# Editing a nanobody against a CENP-V/GFA domain protein

The target is a CENP-V/GFA domain-containing protein from Teratosphaeriaceae: MPDFPWPEATEEEATYDLHCHCGTIRYTITISPPLYAEHSAKGDQYPAVECACSWCQRNGEICVHPLSKNVKWIHGGDHRNEYYFGKKIAPHWFCKTCASTLGGDMGPLMKKMGMEERMTINLRMLKDFDRTKLKINPVTAMKEAQPKYEDYIDRLYAESNEK

The starting nanobody, numbered sequentially rather than by an antibody scheme: QVKLEESGGGLVQAGGSLRLSCAASGRTFHSFFNGWFRQTPGKERELVAAISWNGKNTHYADSVKGRFTISRDNAKSTVYLQMNSLKPEDTAVYYCAAFDLAAFELYWGPGTQVTVSS

All structures and binding effects here are inferred by computation, not observed in experiments.

## 1. Positions 33 and 107

The binder receives p.Phe33Asp and p.Tyr107Leu. Phe33, in CDR1, rests against target Phe4, Met113 and Met115, while Tyr107, in CDR3, touches target Lys87 and Gln146.

The variant is predicted to be a severely compromised binder and is dropped. It finds no reliable pose, so its contacts are unknown. Burying a charge among greasy side chains is a likely cause, though losing Tyr107 may contribute.

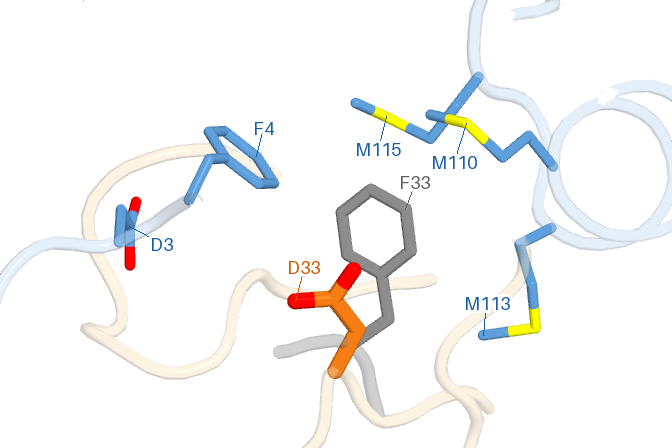
The p.Phe33Asp edit laid onto the earlier pose, with the old side chain gray, the new one orange, and target residues including Phe4, Met113 and Met115 blue. Only one of the repeated predictions is pictured each time, with dashes for its possible hydrogen bonds; the text follows the consensus of the predictions, so the two can differ.

## 2. Positions 99 and 100

Two CDR3 edits come together, p.Phe99Tyr and p.Asp100Gln. Phe99 lies against target Leu109, Met110 and Met113, and Asp100 hydrogen-bonds to the backbone of target Gln146.

The modelled complex appears about as stable as the running best, which stays. Tyr99 keeps only Leu109, while Gln100 adds a backbone bond to target Glu144 and packs against Ala145 and Gln146. Gain and loss may cancel.

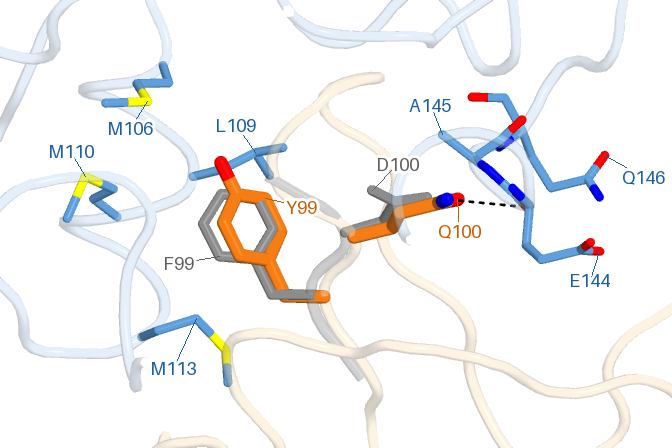
Edits p.Phe99Tyr and p.Asp100Gln with target Leu109, Met110, Met113 and Glu144 to Gln146.

## 3. Positions 30 and 52

This variant combines p.His30Leu in CDR1 with p.Ser52Glu in CDR2. His30 only grazes target Met1; Ser52 hydrogen-bonds to target Asp3 and touches Phe4.

Predicted binding holds steady, and neither edit is kept. Leu30 reaches target Phe4 and Ala141, while Glu52 gives up Asp3 and meets Met115. New hydrophobic contact perhaps offsets the missing bond.

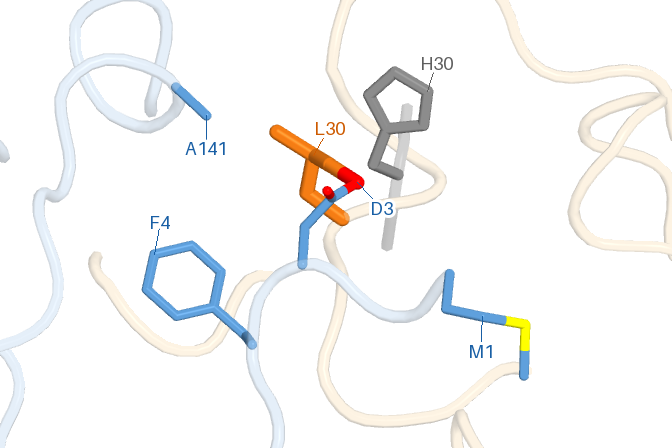
Edit p.His30Leu with target Met1, Asp3, Phe4 and Ala141.

## 4. Positions 32 and 101

Next are p.Phe32Ile and p.Leu101Ile. Phe32 in CDR1 contacts target Pro5 and Met142, and Leu101 in CDR3 contacts target Pro5, Trp6 and Met106.

If these edits were made, binding would probably be little changed, so the running best stands. Ile32 lies along target Phe4, Pro5 and Trp6, and Ile101 adds target His65. This patch seems to accept several hydrophobic shapes.

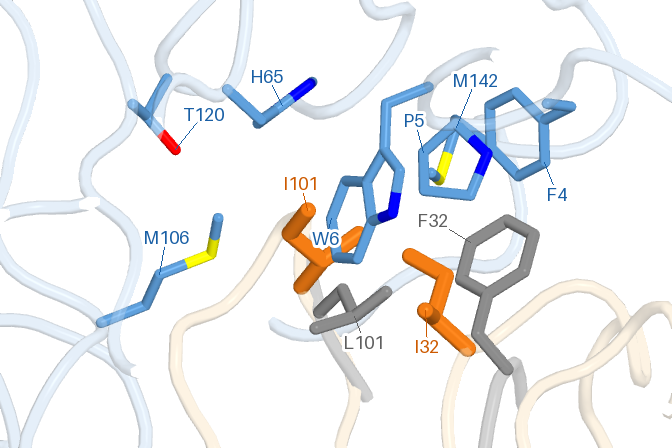
Edits p.Leu101Ile and p.Phe32Ile with target Phe4, Pro5, Trp6, His65, Met106 and Met142.

## 5. Positions 33 and 102

The edits are p.Phe33Met and p.Ala102Leu. Phe33 sits against target Phe4, Met113 and Met115, while the small Ala102 in CDR3 reaches only target Met142.

Grafting them onto the running best improves its predicted grip, and both carry forward. Met33 holds the two methionines, Leu102 adds target Pro5, and binder Leu101 picks up Phe4, although binder Phe32 loses its contacts. Leucine plausibly fills space that alanine leaves empty, but neither edit is tested alone.

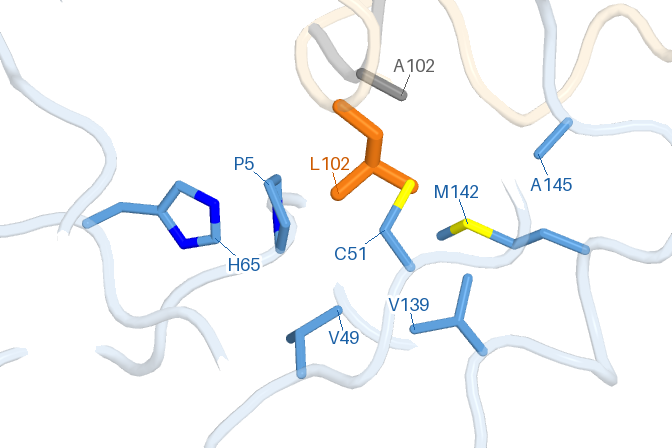
Edit p.Ala102Leu with target Pro5, Val49, His65, Val139 and Met142.

## 6. Positions 106 and 107

Here CDR3 takes p.Leu106Ile and p.Tyr107Arg. In the running best, Leu106 brushes target Lys87, Ile89 and Leu109, and Tyr107 leans on Lys87.

Edited this way, the binder is expected to bind less strongly, and the variant is set aside. Ile106 meets target Leu109 and Lys112, but Arg107 merely grazes target Gln146. Binder Phe37, Phe99 and Leu101 each lose a target methionine. Arginine may be a poor neighbor for Lys87, or the branched isoleucine may disturb the loop.

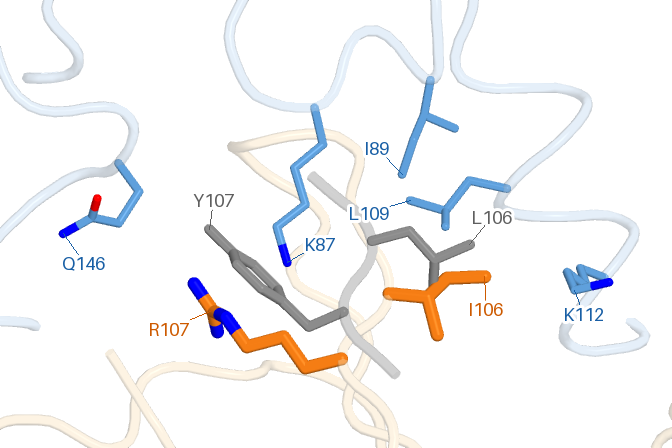
Edits p.Leu106Ile and p.Tyr107Arg with target Lys87, Ile89, Leu109, Lys112 and Gln146.

## 7. Positions 32, 99, 100 and 104

This variant carries p.Phe32Asp, p.Phe99Leu, p.Asp100Val and p.Phe104Tyr. Phe32 and Asp100 now have no lasting target contact. Phe99 touches target Leu109, Met110 and Met113, and Phe104, in CDR3, nestles among target Ala90, His92, Gly104, Met106 and Thr120.

It behaves as an improved binder in the prediction and becomes the running best. Tyr104 keeps the ring in place and hydrogen-bonds to target Thr120 and the Gly104 backbone. Asp32 touches target Phe4, Val100 meets Met142, and Leu99 retains Leu109 and Met113. A hydroxyl finding partners in a snug pocket is an appealing explanation, though the four edits share the credit.

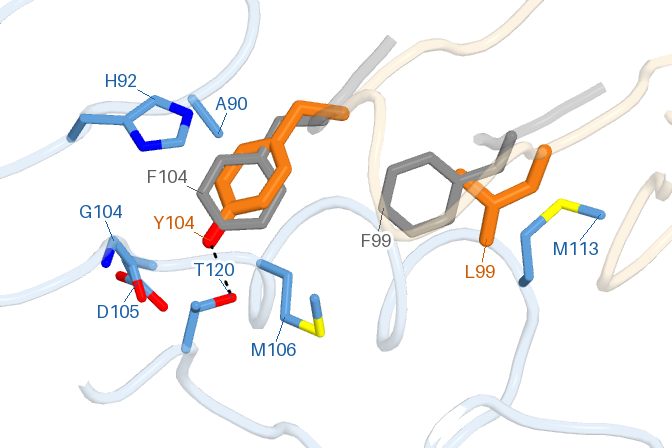
Edits p.Phe104Tyr and p.Phe99Leu with target Ala90, His92, Gly104, Met106, Met113 and Thr120.

## 8. Positions 33 and 101

Two side chains shrink, through p.Met33Val and p.Leu101Val. Met33 contacts target Phe4, Met113 and Met115; Leu101 contacts target Phe4, Trp6, Met106 and Met110.

The computed complex appears more stable than the running best, and both valines stay. Val33 keeps the same partners, and Val101 touches target Pro5, Trp6 and Met106. Binder Asn57, Leu106 and Trp108 gain target Met115, Met113 and Lys112, respectively. Compact side chains may let the surfaces settle closer.

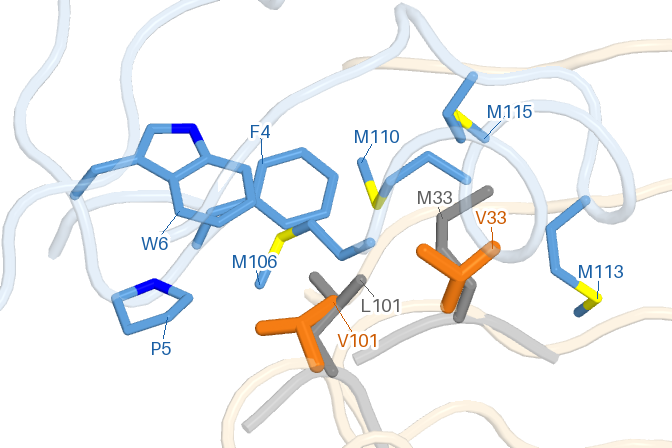
Edits p.Leu101Val and p.Met33Val with target Phe4, Pro5, Trp6, Met106, Met113 and Met115.

## 9. Positions 102 and 104

The next pair is p.Leu102Val and p.Tyr104Ser. Leu102 now touches target Pro5, Val49, His65, Val139 and Met142, while Tyr104 fills its pocket and bonds to target Gly104 and Thr120.

Predicted binding weakens, so the running best is unchanged. Val102 trades its partners for target Phe4 and Cys51, and Ser104 skims the pocket without either bond. Both side chains are probably too short for their sites.

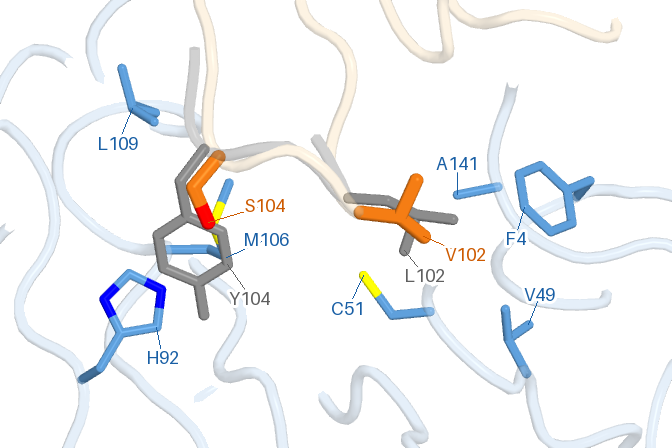
Edits p.Tyr104Ser and p.Leu102Val with target Phe4, Val49, Cys51, His92 and Met106.

## 10. Positions 32, 52, 99 and 104

The binder takes p.Asp32Thr, p.Ser52Glu, p.Leu99Phe and p.Tyr104His. Asp32 and Ser52 touch target Phe4, with Ser52 also bonding to Asp3. Leu99 meets target Leu109, Met110 and Met113, and Tyr104 occupies the pocket by target His92.

With these edits, binding would probably be compromised, and none is kept. Thr32 moves to target Pro5 and Trp6, Glu52 loses Asp3, and Phe99 swaps Met113 for Met106. His104 keeps the Thr120 bond but loses the Gly104 bond and some packing. Small losses may add up, since Glu52 was tolerated in variant 3.

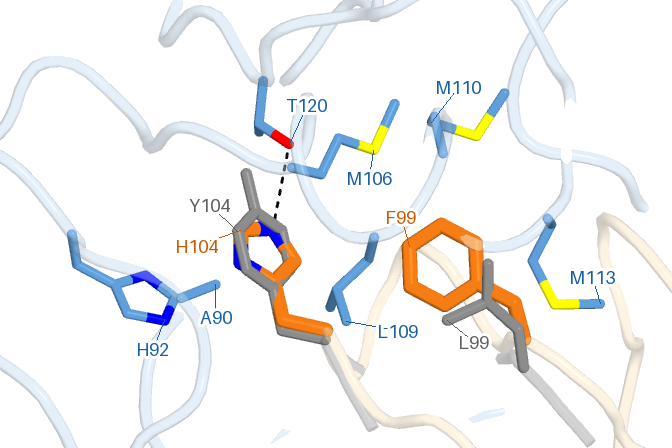
Edits p.Tyr104His and p.Leu99Phe with target Ala90, His92, Met106, Leu109, Met110 and Thr120.

## 11. Positions 32, 52, 54 and 104

This set is p.Asp32Asn, p.Ser52Thr, p.Asn54Ser and p.Tyr104His. Asp32 touches target Phe4, Ser52 and the Asn54 backbone bond to target Asp3, and Tyr104 bonds to target Gly104 and Thr120.

Grafting the set on leaves the predicted grip essentially unchanged, and it is not adopted. Asn32, Thr52 and Ser54 all hydrogen-bond to Asp3. His104 keeps the Thr120 bond and packs against target Ala90, His92, Gly104 and Met106. Histidine therefore seems workable here, perhaps helped by the extra bonds to Asp3.

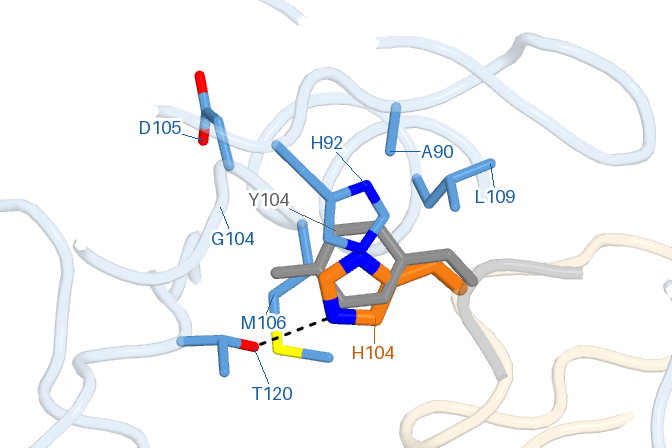
Edit p.Tyr104His with target Ala90, His92, Gly104, Met106 and Thr120.

## 12. Positions 27, 52, 53 and 57

The edits are p.Arg27His, p.Ser52Asn, p.Trp53His and p.Asn57Trp. Arg27, in CDR1, has no stable contact. In CDR2, Ser52, Asn57 and the Trp53 backbone bond to target Asp3, and Asn57 also touches Met115.

This variant is expected to bind about as strongly as the running best, which remains. His27 stays out of contact, Asn52 and His53 bond to the target's N-terminal backbone, and Trp57 covers target Phe4, Gly114 and Met115. CDR2 apparently has several comparable ways to hold this edge.

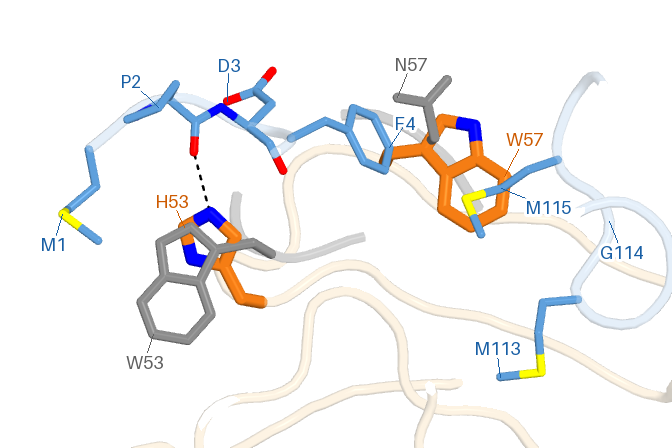
Edits p.Asn57Trp and p.Trp53His with target Pro2, Asp3, Phe4, Gly114 and Met115.

## 13. Positions 52, 97, 99 and 106

This variant brings p.Ser52Asp, p.Ala97Gln, p.Leu99Lys and p.Leu106Glu. Ser52 bonds to target Asp3, and Ala97 in CDR3 grazes target Met113. Both leucines lie against the target helix bearing Leu109 and Met113.

It is predicted to be a far poorer binder and is discarded. No dependable pose emerges. Charges on the helix's hydrophobic face are likely costly, and Asp52 could repel Asp3, but the effects cannot be separated.

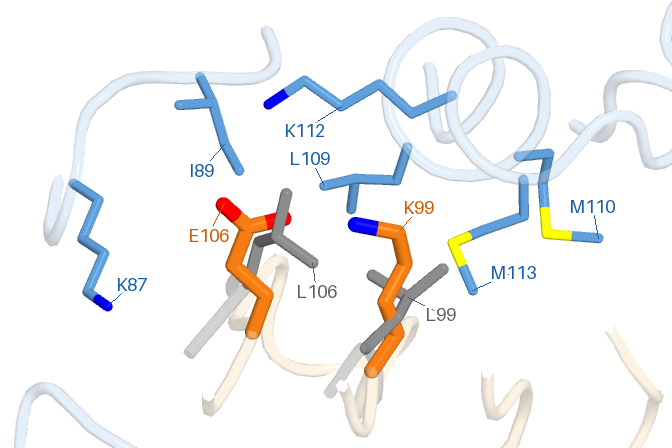
Edits p.Leu106Glu and p.Leu99Lys with target Leu109, Met110, Lys112 and Met113.

## 14. Positions 35, 99, 103 and 104

Next come p.Gly35Tyr, p.Leu99Phe, p.Ala103Tyr and p.Tyr104Leu. Gly35, in CDR1, skims target Met113, which Leu99 packs against. Ala103 brushes target Met142, Ala145 and Gln146, beside the pocket-bound Tyr104.

The modelled complex appears much less stable, and the running best stays. The pose shifts: Tyr35 presses on Met113, while binder Val33, Leu47 and Phe99 no longer reach it. Tyr103 meets target Cys51, Met142 and Ala145, but Leu104 retains only target Met106. Added bulk may push the binder aside just as it loses its anchoring ring.

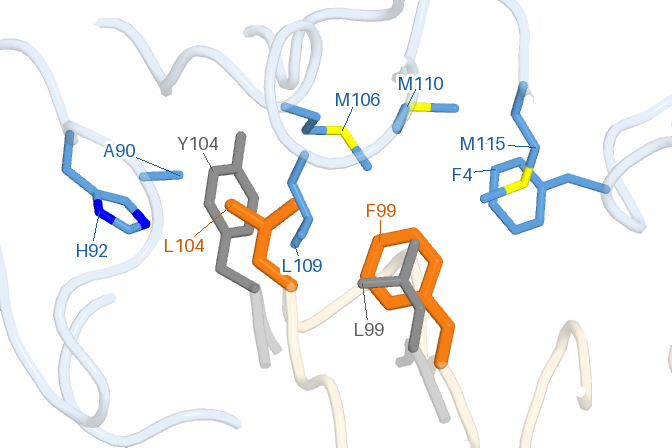
Edits p.Tyr104Leu and p.Leu99Phe with target Ala90, His92, Met106, Leu109, Met110 and Met115.

## 15. Positions 31, 34, 53 and 58

CDR1 takes p.Ser31Ile and p.Asn34Tyr, and CDR2 takes p.Trp53Arg and p.Thr58Ile. Ser31 and Thr58 make no lasting contact, Asn34 grazes target Met113, and the Trp53 backbone bonds to target Asp3.

Predicted binding improves, and all four carry forward. Arg53 keeps the backbone bond and packs against target Met1 and Asp3, where its positive charge may suit the acidic N-terminus. Binder Gln1 and Arg27 gain target Glu144, and His30 gains Ala141. The other three edited residues make little or no contact, so their contribution is unexplained.

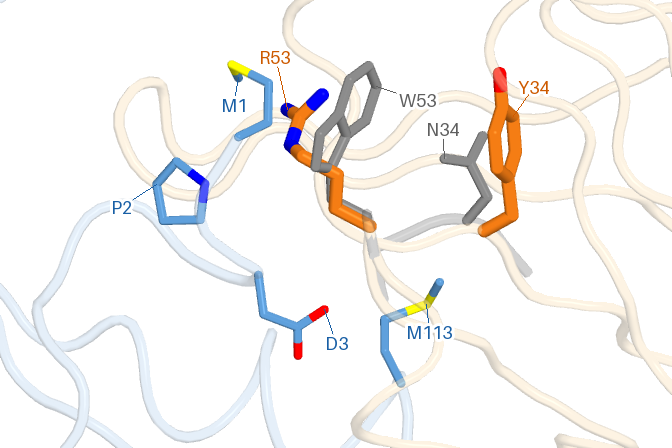
Edits p.Trp53Arg and p.Asn34Tyr with target Met1, Pro2, Asp3 and Met113.

## The resulting design

Variant 15, which builds on variants 5, 7 and 8, is the overall best. It has a confidently modelled interface and is predicted to bind far better than the start.

Its sequence is: QVKLEESGGGLVQAGGSLRLSCAASGRTFHIDVYGWFRQTPGKERELVAAISRNGKNIHYADSVKGRFTISRDNAKSTVYLQMNSLKPEDTAVYYCAALVVLAYELYWGPGTQVTVSS

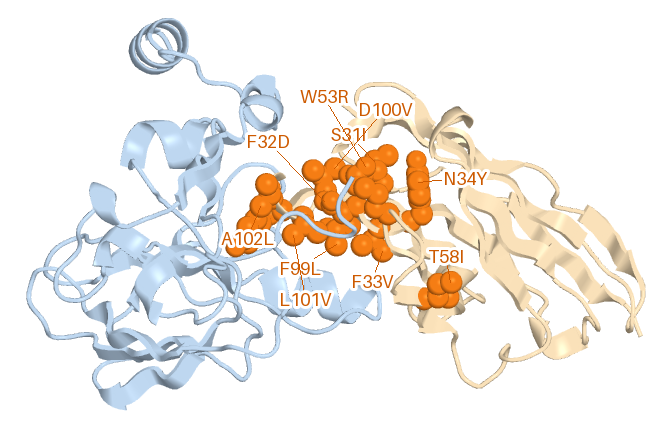
The final complex, with the target pale blue, the binder pale orange, and side chains that differ from the start as orange spheres.

## What this target wants

The predictions favor a hydrophobic core with well-placed hydrogen bonds. Binder position 104 does best with a ring that can bond to target Thr120: tyrosine also reaches the Gly104 backbone, and histidine can be tolerated. Position 102 suits a leucine spanning target Pro5, His65, Val139 and Met142.

Compact valines at binder 33 and 101 fit around target Phe4 and Trp6. Leucines at binder 99 and 106, supported by framework Phe37 and Leu47, cover the target helix around Leu109 and Met113. CDR2 is more permissive, with polar groups at 52, 54 and 57 and the backbone of Arg53 holding target Asp3.

The predictions argue against charges at binder 33, 99 or 106, against shrinking 102 and 104 together, and against adding bulk at 35 and 103 while removing the ring at 104. Both variants that replace binder Tyr107 also fare worse. Because every variant combines edits, these preferences for single positions remain inferences.